Variants of a nanobody against a DUF2200 domain-containing protein

Our target was a DUF2200 domain-containing protein from Exiguobacterium: MSYEKVFQMPMQQLYQVYRQKVERKQRTQDELDDVLFWLTGHTQSTLEQAIQTQTVAAFFEHAPDLNERRFLVTGVICGIRVENLTDPHIRNIRILDKLVDELAKGKSLAKILR

The starting nanobody, numbered sequentially rather than by an antibody scheme, was: QVQLQESGGGLVQPGGSLRLSCAASGFTFSSYPMSWVRQAPGEGREWVSYISSDGRFTYYARSVKGRFTIARDNVKNTLYLLMDSLKSDDTAVYYCARENLEDLYSDLSTHWGQGTQVTVSS

Here is the predicted structure of the unmutated complex.
């Protein structure tokens, strides 16, 4: 698994990947943004600026307020159990992956946003 | 069909240089980000470098940063890897890979070439 590749990726490319994933499952960009607001503490305008200008690594590093409740996100993504990850940078990105996967699988926002 | 053909590998001494090429056909090359990936004997695949579809963004694994340069020519449908200051740890089969951005952690392109051997030894 190439975490280096993902961390250096422009956030706008990762965001587009996530957007396509959820929209193919009849979820909306607004719902994806709601997940990101919950996770990072961004507002609409600060989120747009961060996505356009930051790498994935910088996006997590400079998040206004990473939600402490993100650690309630558990379960398996890509064969990895999220709560077992010890590296905080890897765990943060896998938490986001898990939330996006839940959105794509039809879970309600009330349950996704712990 | 997507086809990727690597070339330019060989035997070099430590500190030497090589230029790898990857000829692409069967898809719209300019629409896809590309990567170089390598596999040393008995090891898993290791991502080496990435370049965006338009060539504007490049980035590298820490093990090669400052020594390797990725480039692309969207007119000739060719991906390049310029390798400088080669070390024994760089010995591997090098593959070019078409990125799949629909799956965040798909390090495995379903489309890559047969690879080109790079051997760094005295």
């Amino acid at each position: 698994m190439s975490y280096e590749k993902v961390f250096q990726m422009p956030m706008q490319q990762l965001y587009q990947v996530y957007r396509q994933k959820v929209e193919r499952k009849q979820r909306t960009q607004d719902e994806l943004d709601d997940v990101l607001f919950w996770l990072t503490g961004h507002t609409q305008s600060t989120l747009e600026q961060a996505i356009q200008t930051q790498t994935v690594a910088a996006f997590f590093e400079h998040a206004p307020d990473l939600n402490e409740r993100r650690f309630l996100v558990t379960g398996v993504i890509c064969g990895i159990r999220v709560e077992n990850l010890t590296d905080p940078h890897i765990r943060n990105i896998r938490i986001l992956d898990k939330l996006v996967d839940e959105l794509a699988k039809g879970k309600s926002l009330a349950k996704i946003l712990r | 069909q997507v086809q990727l053909q690597e070339s330019g590998g060989g035997l070099v001494q430590p500190g030497g240089s090589l230029r790898l090429s990857c000829a692409a056909s069967g898809f719209t090359f300019s629409s896809y980000p590309m990567s170089w990936v390598r596999q040393a004997p008995g090891e898993g695949r290791e991502w080496v470098s990435y370049i965006s579809s338009d060539g504007r963004f490049t980035y590298y694994a820490r093990s090669v940063k400052g020594r390797f340069t990725i480039a692309r020519d969207n007119v000739k449908n060719t991906l390049y890897l310029l390798m400088d200051s080669l070390k024994s740890d760089d010995t591997a089969v090098y593959y070019c890979a078409r990125e799949n951005l629909e799956d965040l952690y798909s390090d495995l392109s379903t489309h890559w070439g047969q690879g080109t051997q790079v051997t760094v030894s005295s």

Every structure here was predicted, and every change in binding was computed from those structures, not measured.

We began with S106Q, in the nanobody's CDR3, where Ser106 had no consistent contact with the target. The predicted interaction lost strength against the starting design, which remained our template, the best design so far. The variant could not be placed reliably on the target, so the contacts offered no explanation.

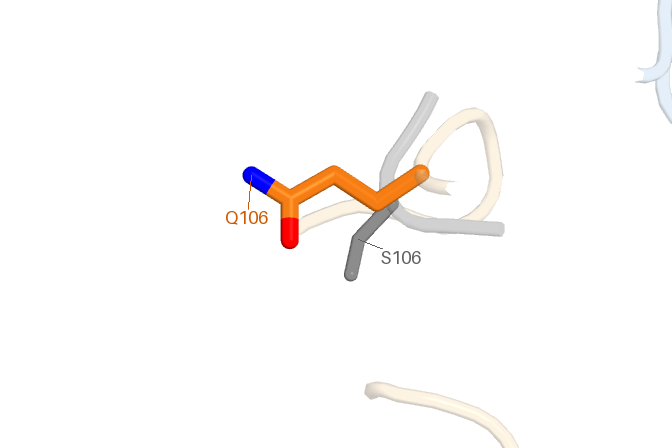
S106Q laid onto the template's pose, with the old side chain gray and the new one orange; target residues, blue in close-ups, are too distant to appear here. Dashes in these pictures mark polar contacts in a single prediction; some don't hold up in repeat predictions, and the text doesn't count them.

E102M changed Glu102 of CDR3, which formed a salt bridge with the target's Arg24. Modelled in complex with the target, this variant seemed a weaker binder than the template, and we set it aside. Its position was uncertain, but methionine has no charge to offer an arginine, so losing that pairing was the likely cost.

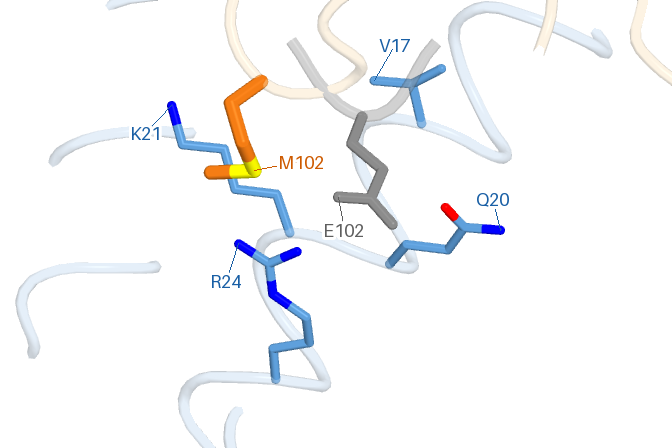
E102M, with target residues Val17, Gln20, Lys21 and Arg24.

Y105K replaced a CDR3 tyrosine that lay against the target's Tyr3, Val6, Ile93, Arg94 and Asp97. As far as predicted binding went, the edit was detrimental, and the tyrosine stayed. No dependable complex emerged. You might expect lysine to pair with Asp97, but a thin, charged chain was probably a poor substitute for a broad ring on this partly hydrophobic surface.

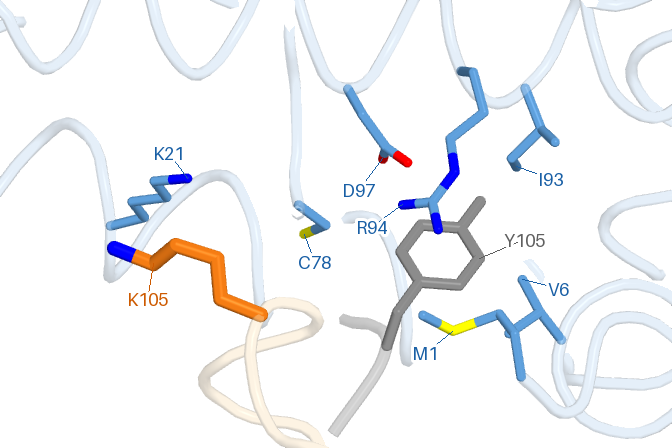
Y105K laid onto the template's pose, with target residues including Val6, Ile93, Arg94 and Asp97.

D103S altered Asp103, a CDR3 residue with no regular partner on the target. The prediction was that this variant, if tested, should come out behind the template, so it was dropped. It had no clear binding arrangement. The aspartate may have helped shape the loop, though the contacts did not settle the matter.

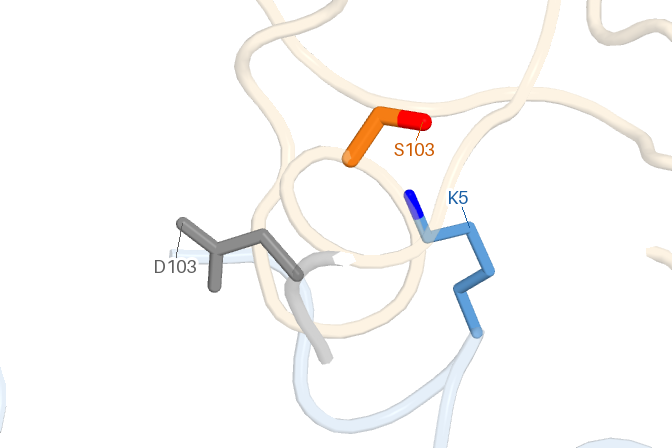
D103S laid onto the template's pose, with the target's Lys5.

F57S took us to CDR2, where Phe57 rested on the target's Pro10. The computed interaction gained strength, and this variant became the template. The new serine only grazed the target's Gln13. An aromatic ring on a proline is often a favorable contact, but here its bulk may have kept the rest of the nanobody from settling well.

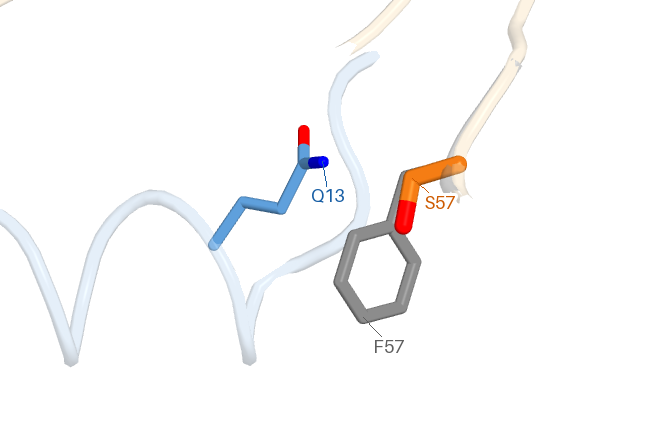
F57S, with the earlier binder laid onto the new pose and the target's Gln13 drawn.

S57Q then exchanged that serine, with its light touch on the target's Gln13, for a longer polar residue. In the model, this variant appeared to bind more weakly than the template, and we kept Ser57. No trustworthy placement was found. With both phenylalanine and glutamine ranking below serine, the simplest reading was that small size mattered more than polarity.

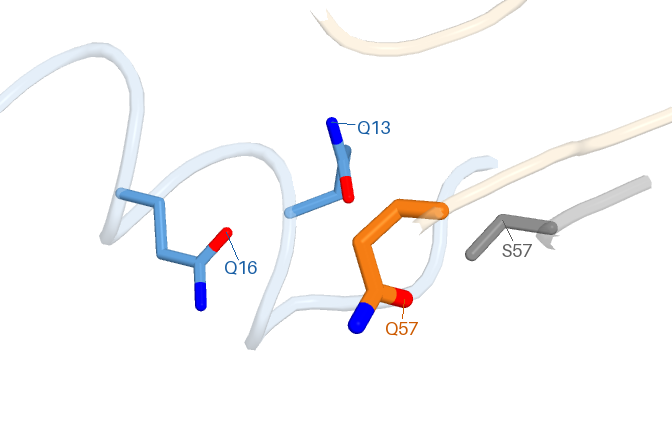
S57Q, with target residues Gln13 and Gln16.

Back in CDR3, L101R replaced a leucine that just brushed the target's Val17. For predicted binding, this edit was severely detrimental, and it went no further. The complex was too uncertain to read, but a long, charged side chain would plausibly be hard to accommodate beside a hydrophobic valine.

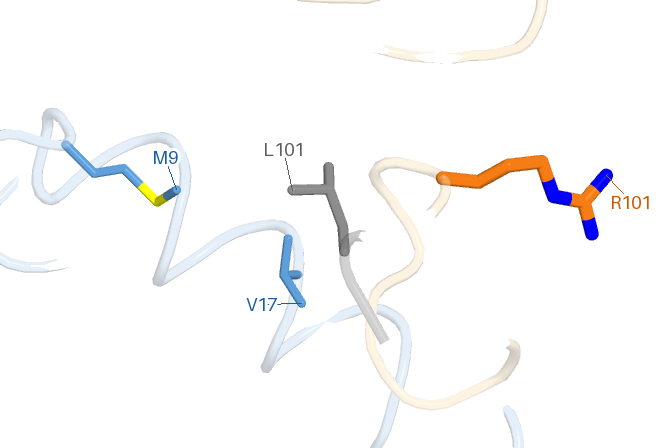
L101R laid onto the template's pose, with target residues Met9 and Val17.

Y105N returned to the nanobody's Tyr105, which in this template kept its earlier packing and also made a hydrogen bond to the target's Asp97. In a test, this variant would be expected to fall far behind the template, which we retained. It found no convincing seat on the target. Asparagine can form hydrogen bonds, but it presumably lacked the reach and surface of the ring.

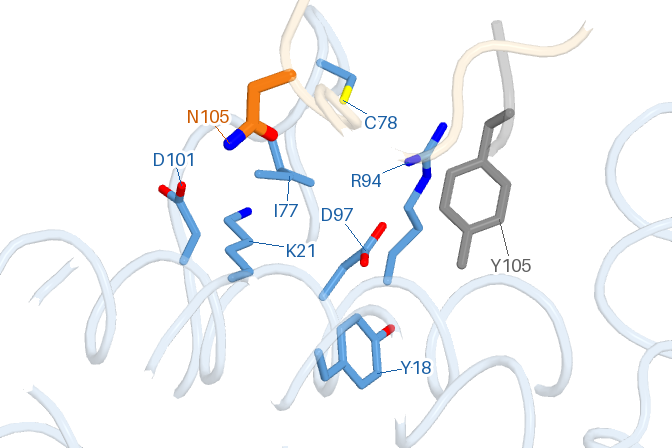
Y105N laid onto the template's pose, with target residues including Tyr18, Arg94 and Asp97.

S35D put an acid into CDR1, where Ser35 made glancing contact with the target's Lys5. The modelled interaction lost a great deal of strength against the template, so the serine stayed. No new contacts could be assigned with confidence. An acid near a lysine sounds attractive, but Lys5 already had a partner in the nanobody's Glu99, and a second negative charge may have been costly to bury nearby.

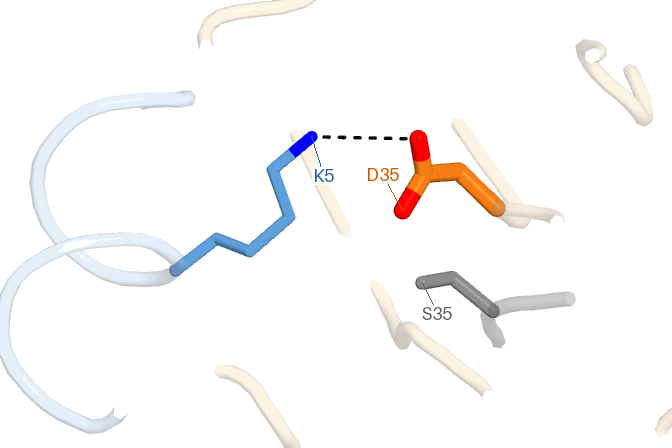
S35D, with the target's Lys5.

Y105V tried a small hydrophobic residue in place of the tyrosine that spanned the target's Tyr3, Val6, Ile93 and Arg94 and bonded to Asp97. Once modelled with the target, the variant looked weaker than the template and was not kept. Its binding geometry was unresolved. Charged, polar and aliphatic replacements had now all fallen short, suggesting that this patch favored the large ring, perhaps with its hydroxyl.

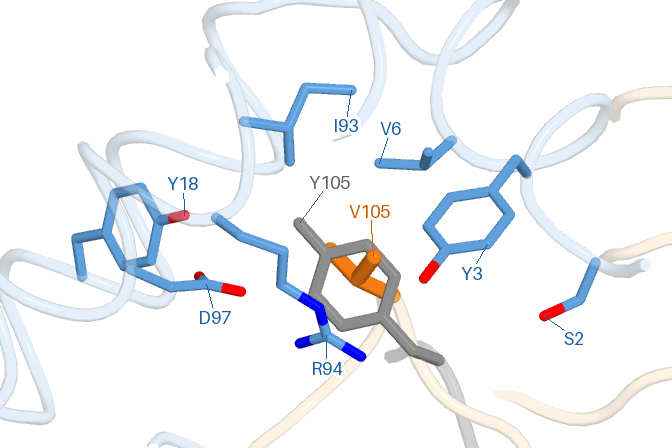
Y105V, with target residues including Tyr3, Val6, Ile93, Arg94 and Asp97.

L101V revisited the CDR3 leucine that skimmed the target's Val17. In terms of computed binding, the edit was beneficial, and it joined F57S in the template. Val101 had no persistent target contact, so no new interaction accounted for the gain. Taken with the arginine result, it hinted that a compact side chain here let the loop fit more comfortably.

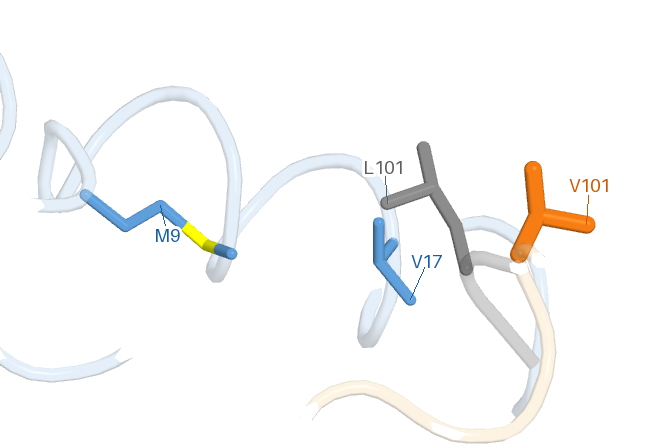
L101V, with target residues Met9 and Val17.

Y59L changed Tyr59 of CDR2, which lay across the target's Lys5, Gln8, Met9 and Pro10. If tested, this variant should trail the template by a wide margin, according to the prediction, and we left it behind. Its placement was doubtful. Leucine is hydrophobic too, but its branched shape probably could not cover that stretch as a flat ring did.

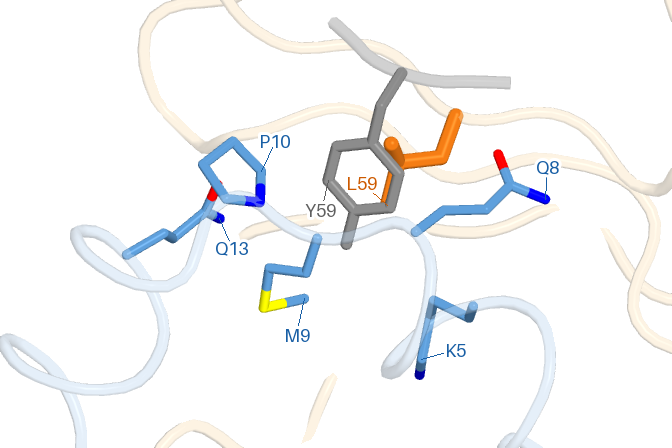
Y59L, with target residues Lys5, Gln8, Met9, Pro10 and Gln13.

Y50W enlarged another CDR2 tyrosine, one that leaned on the target's Gln13 and hydrogen-bonded to it. The predicted interaction was far weaker than the template's, so Tyr50 remained. There was no reliable structure to inspect. Tryptophan removes the hydroxyl and adds bulk, and either change could have been responsible.

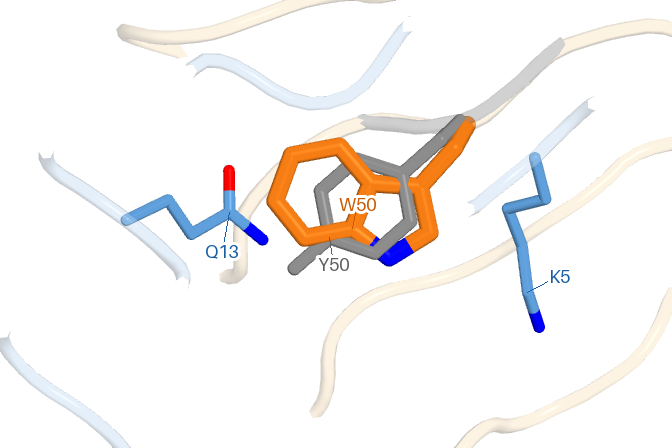
Y50W laid onto the template's pose, with target residues Lys5 and Gln13.

S106Y placed a ring at the nanobody's Ser106, which by now made faint contact with the target's Lys5. The modelled variant seemed a much weaker binder, and the template stood. As with glutamine at this position, no well-defined complex resulted. Both replacements were larger than serine, so the loop may have had little room to spare.

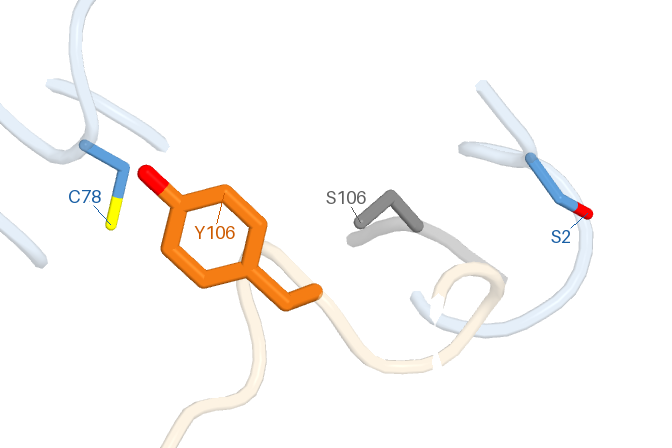
S106Y laid onto the template's pose, with target residues Ser2 and Cys78.

E99D shortened Glu99 of CDR3, the salt-bridge partner of the target's Lys5, by one methylene group. As far as predicted binding was concerned, the edit was highly beneficial, and we carried it into the template. Asp99 kept the bridge to Lys5. Elsewhere, the nanobody's Tyr50 now packed against that lysine, its Ala61 met the target's Glu4, and its Glu102 regained the bridge to the target's Arg24 seen at the start. The shorter acid may have drawn the two surfaces into a closer fit.

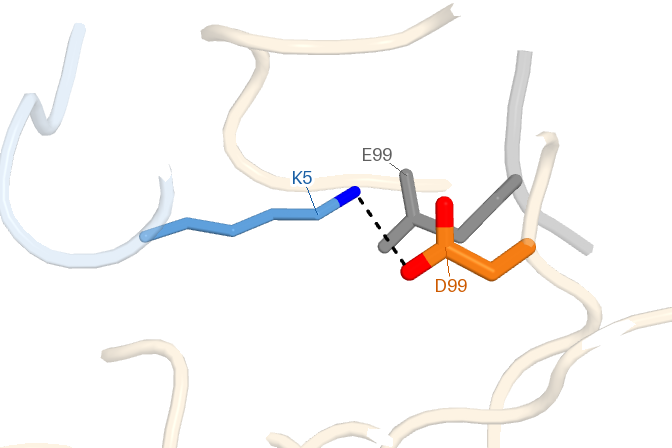
E99D, with the target's Lys5.

Y59V put valine in place of the CDR2 tyrosine that still covered the target's Lys5, Gln8, Met9 and Pro10. Put to a test, this variant would be expected to finish far behind the template, and it was not adopted. Of those partners, Val59 reached only Gln8. The nanobody's Tyr50 picked up the target's Met9, but in the framework Trp47 lost the target's Gln8, Ala61 lost Glu4, and Arg62 lost its salt bridge to Glu4. As the leucine variant had suggested, the ring seemed important, perhaps also for holding its neighbors against the target.

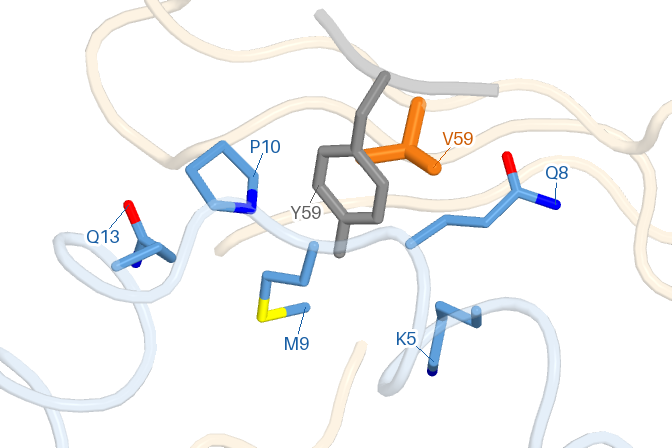
Y59V, with target residues Lys5, Gln8, Met9, Pro10 and Gln13.

The best design overall was therefore F57S/L101V/E99D, which had a confidently modelled interface and was predicted to bind far better than the start. Its sequence was: QVQLQESGGGLVQPGGSLRLSCAASGFTFSSYPMSWVRQAPGEGREWVSYISSDGRSTYYARSVKGRFTIARDNVKNTLYLLMDSLKSDDTAVYYCARDNVEDLYSDLSTHWGQGTQVTVSS

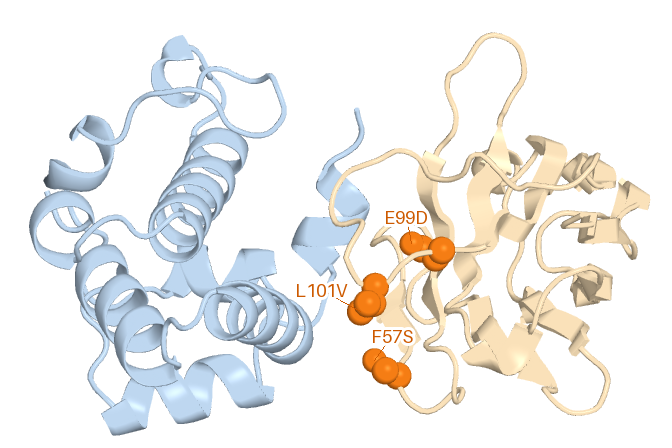
The whole final complex, with the target pale blue, the nanobody pale orange and the side chains of F57S/L101V/E99D as orange spheres.

So what did this target want from a binder? The predictions favored tyrosines at nanobody positions 50, 59 and 105. Tyr50 lay against the target's Lys5 and hydrogen-bonded to Gln13, while Tyr59 covered Lys5 and the stretch from Gln8 to Pro10. Tyr105 reached from the target's Met1, Tyr3 and Val6 across to Ile93, Arg94 and Asp97, with a hydrogen bond to that aspartate.

They also favored acids facing the target's positive charges: aspartate over glutamate at position 99 for Lys5, and glutamate at 102 for Arg24. Around these, the framework's Trp47, Ala61 and Arg62 gathered on the target's Glu4. In CDR3, Asp103 made a backbone hydrogen bond with the target's Lys5, and Leu104 sat against its Met9 and Leu14. Of these supporting positions only 103 was varied, and there aspartate was preferred to serine.

At the margins of the contact, the predictions favored small residues, with serine at 35, 57 and 106 and valine at 101. What they argued against was replacing the three tyrosines, removing the acid at 102 or 103, bringing charge to 35 or 101, and adding bulk where a small side chain only just reached the target.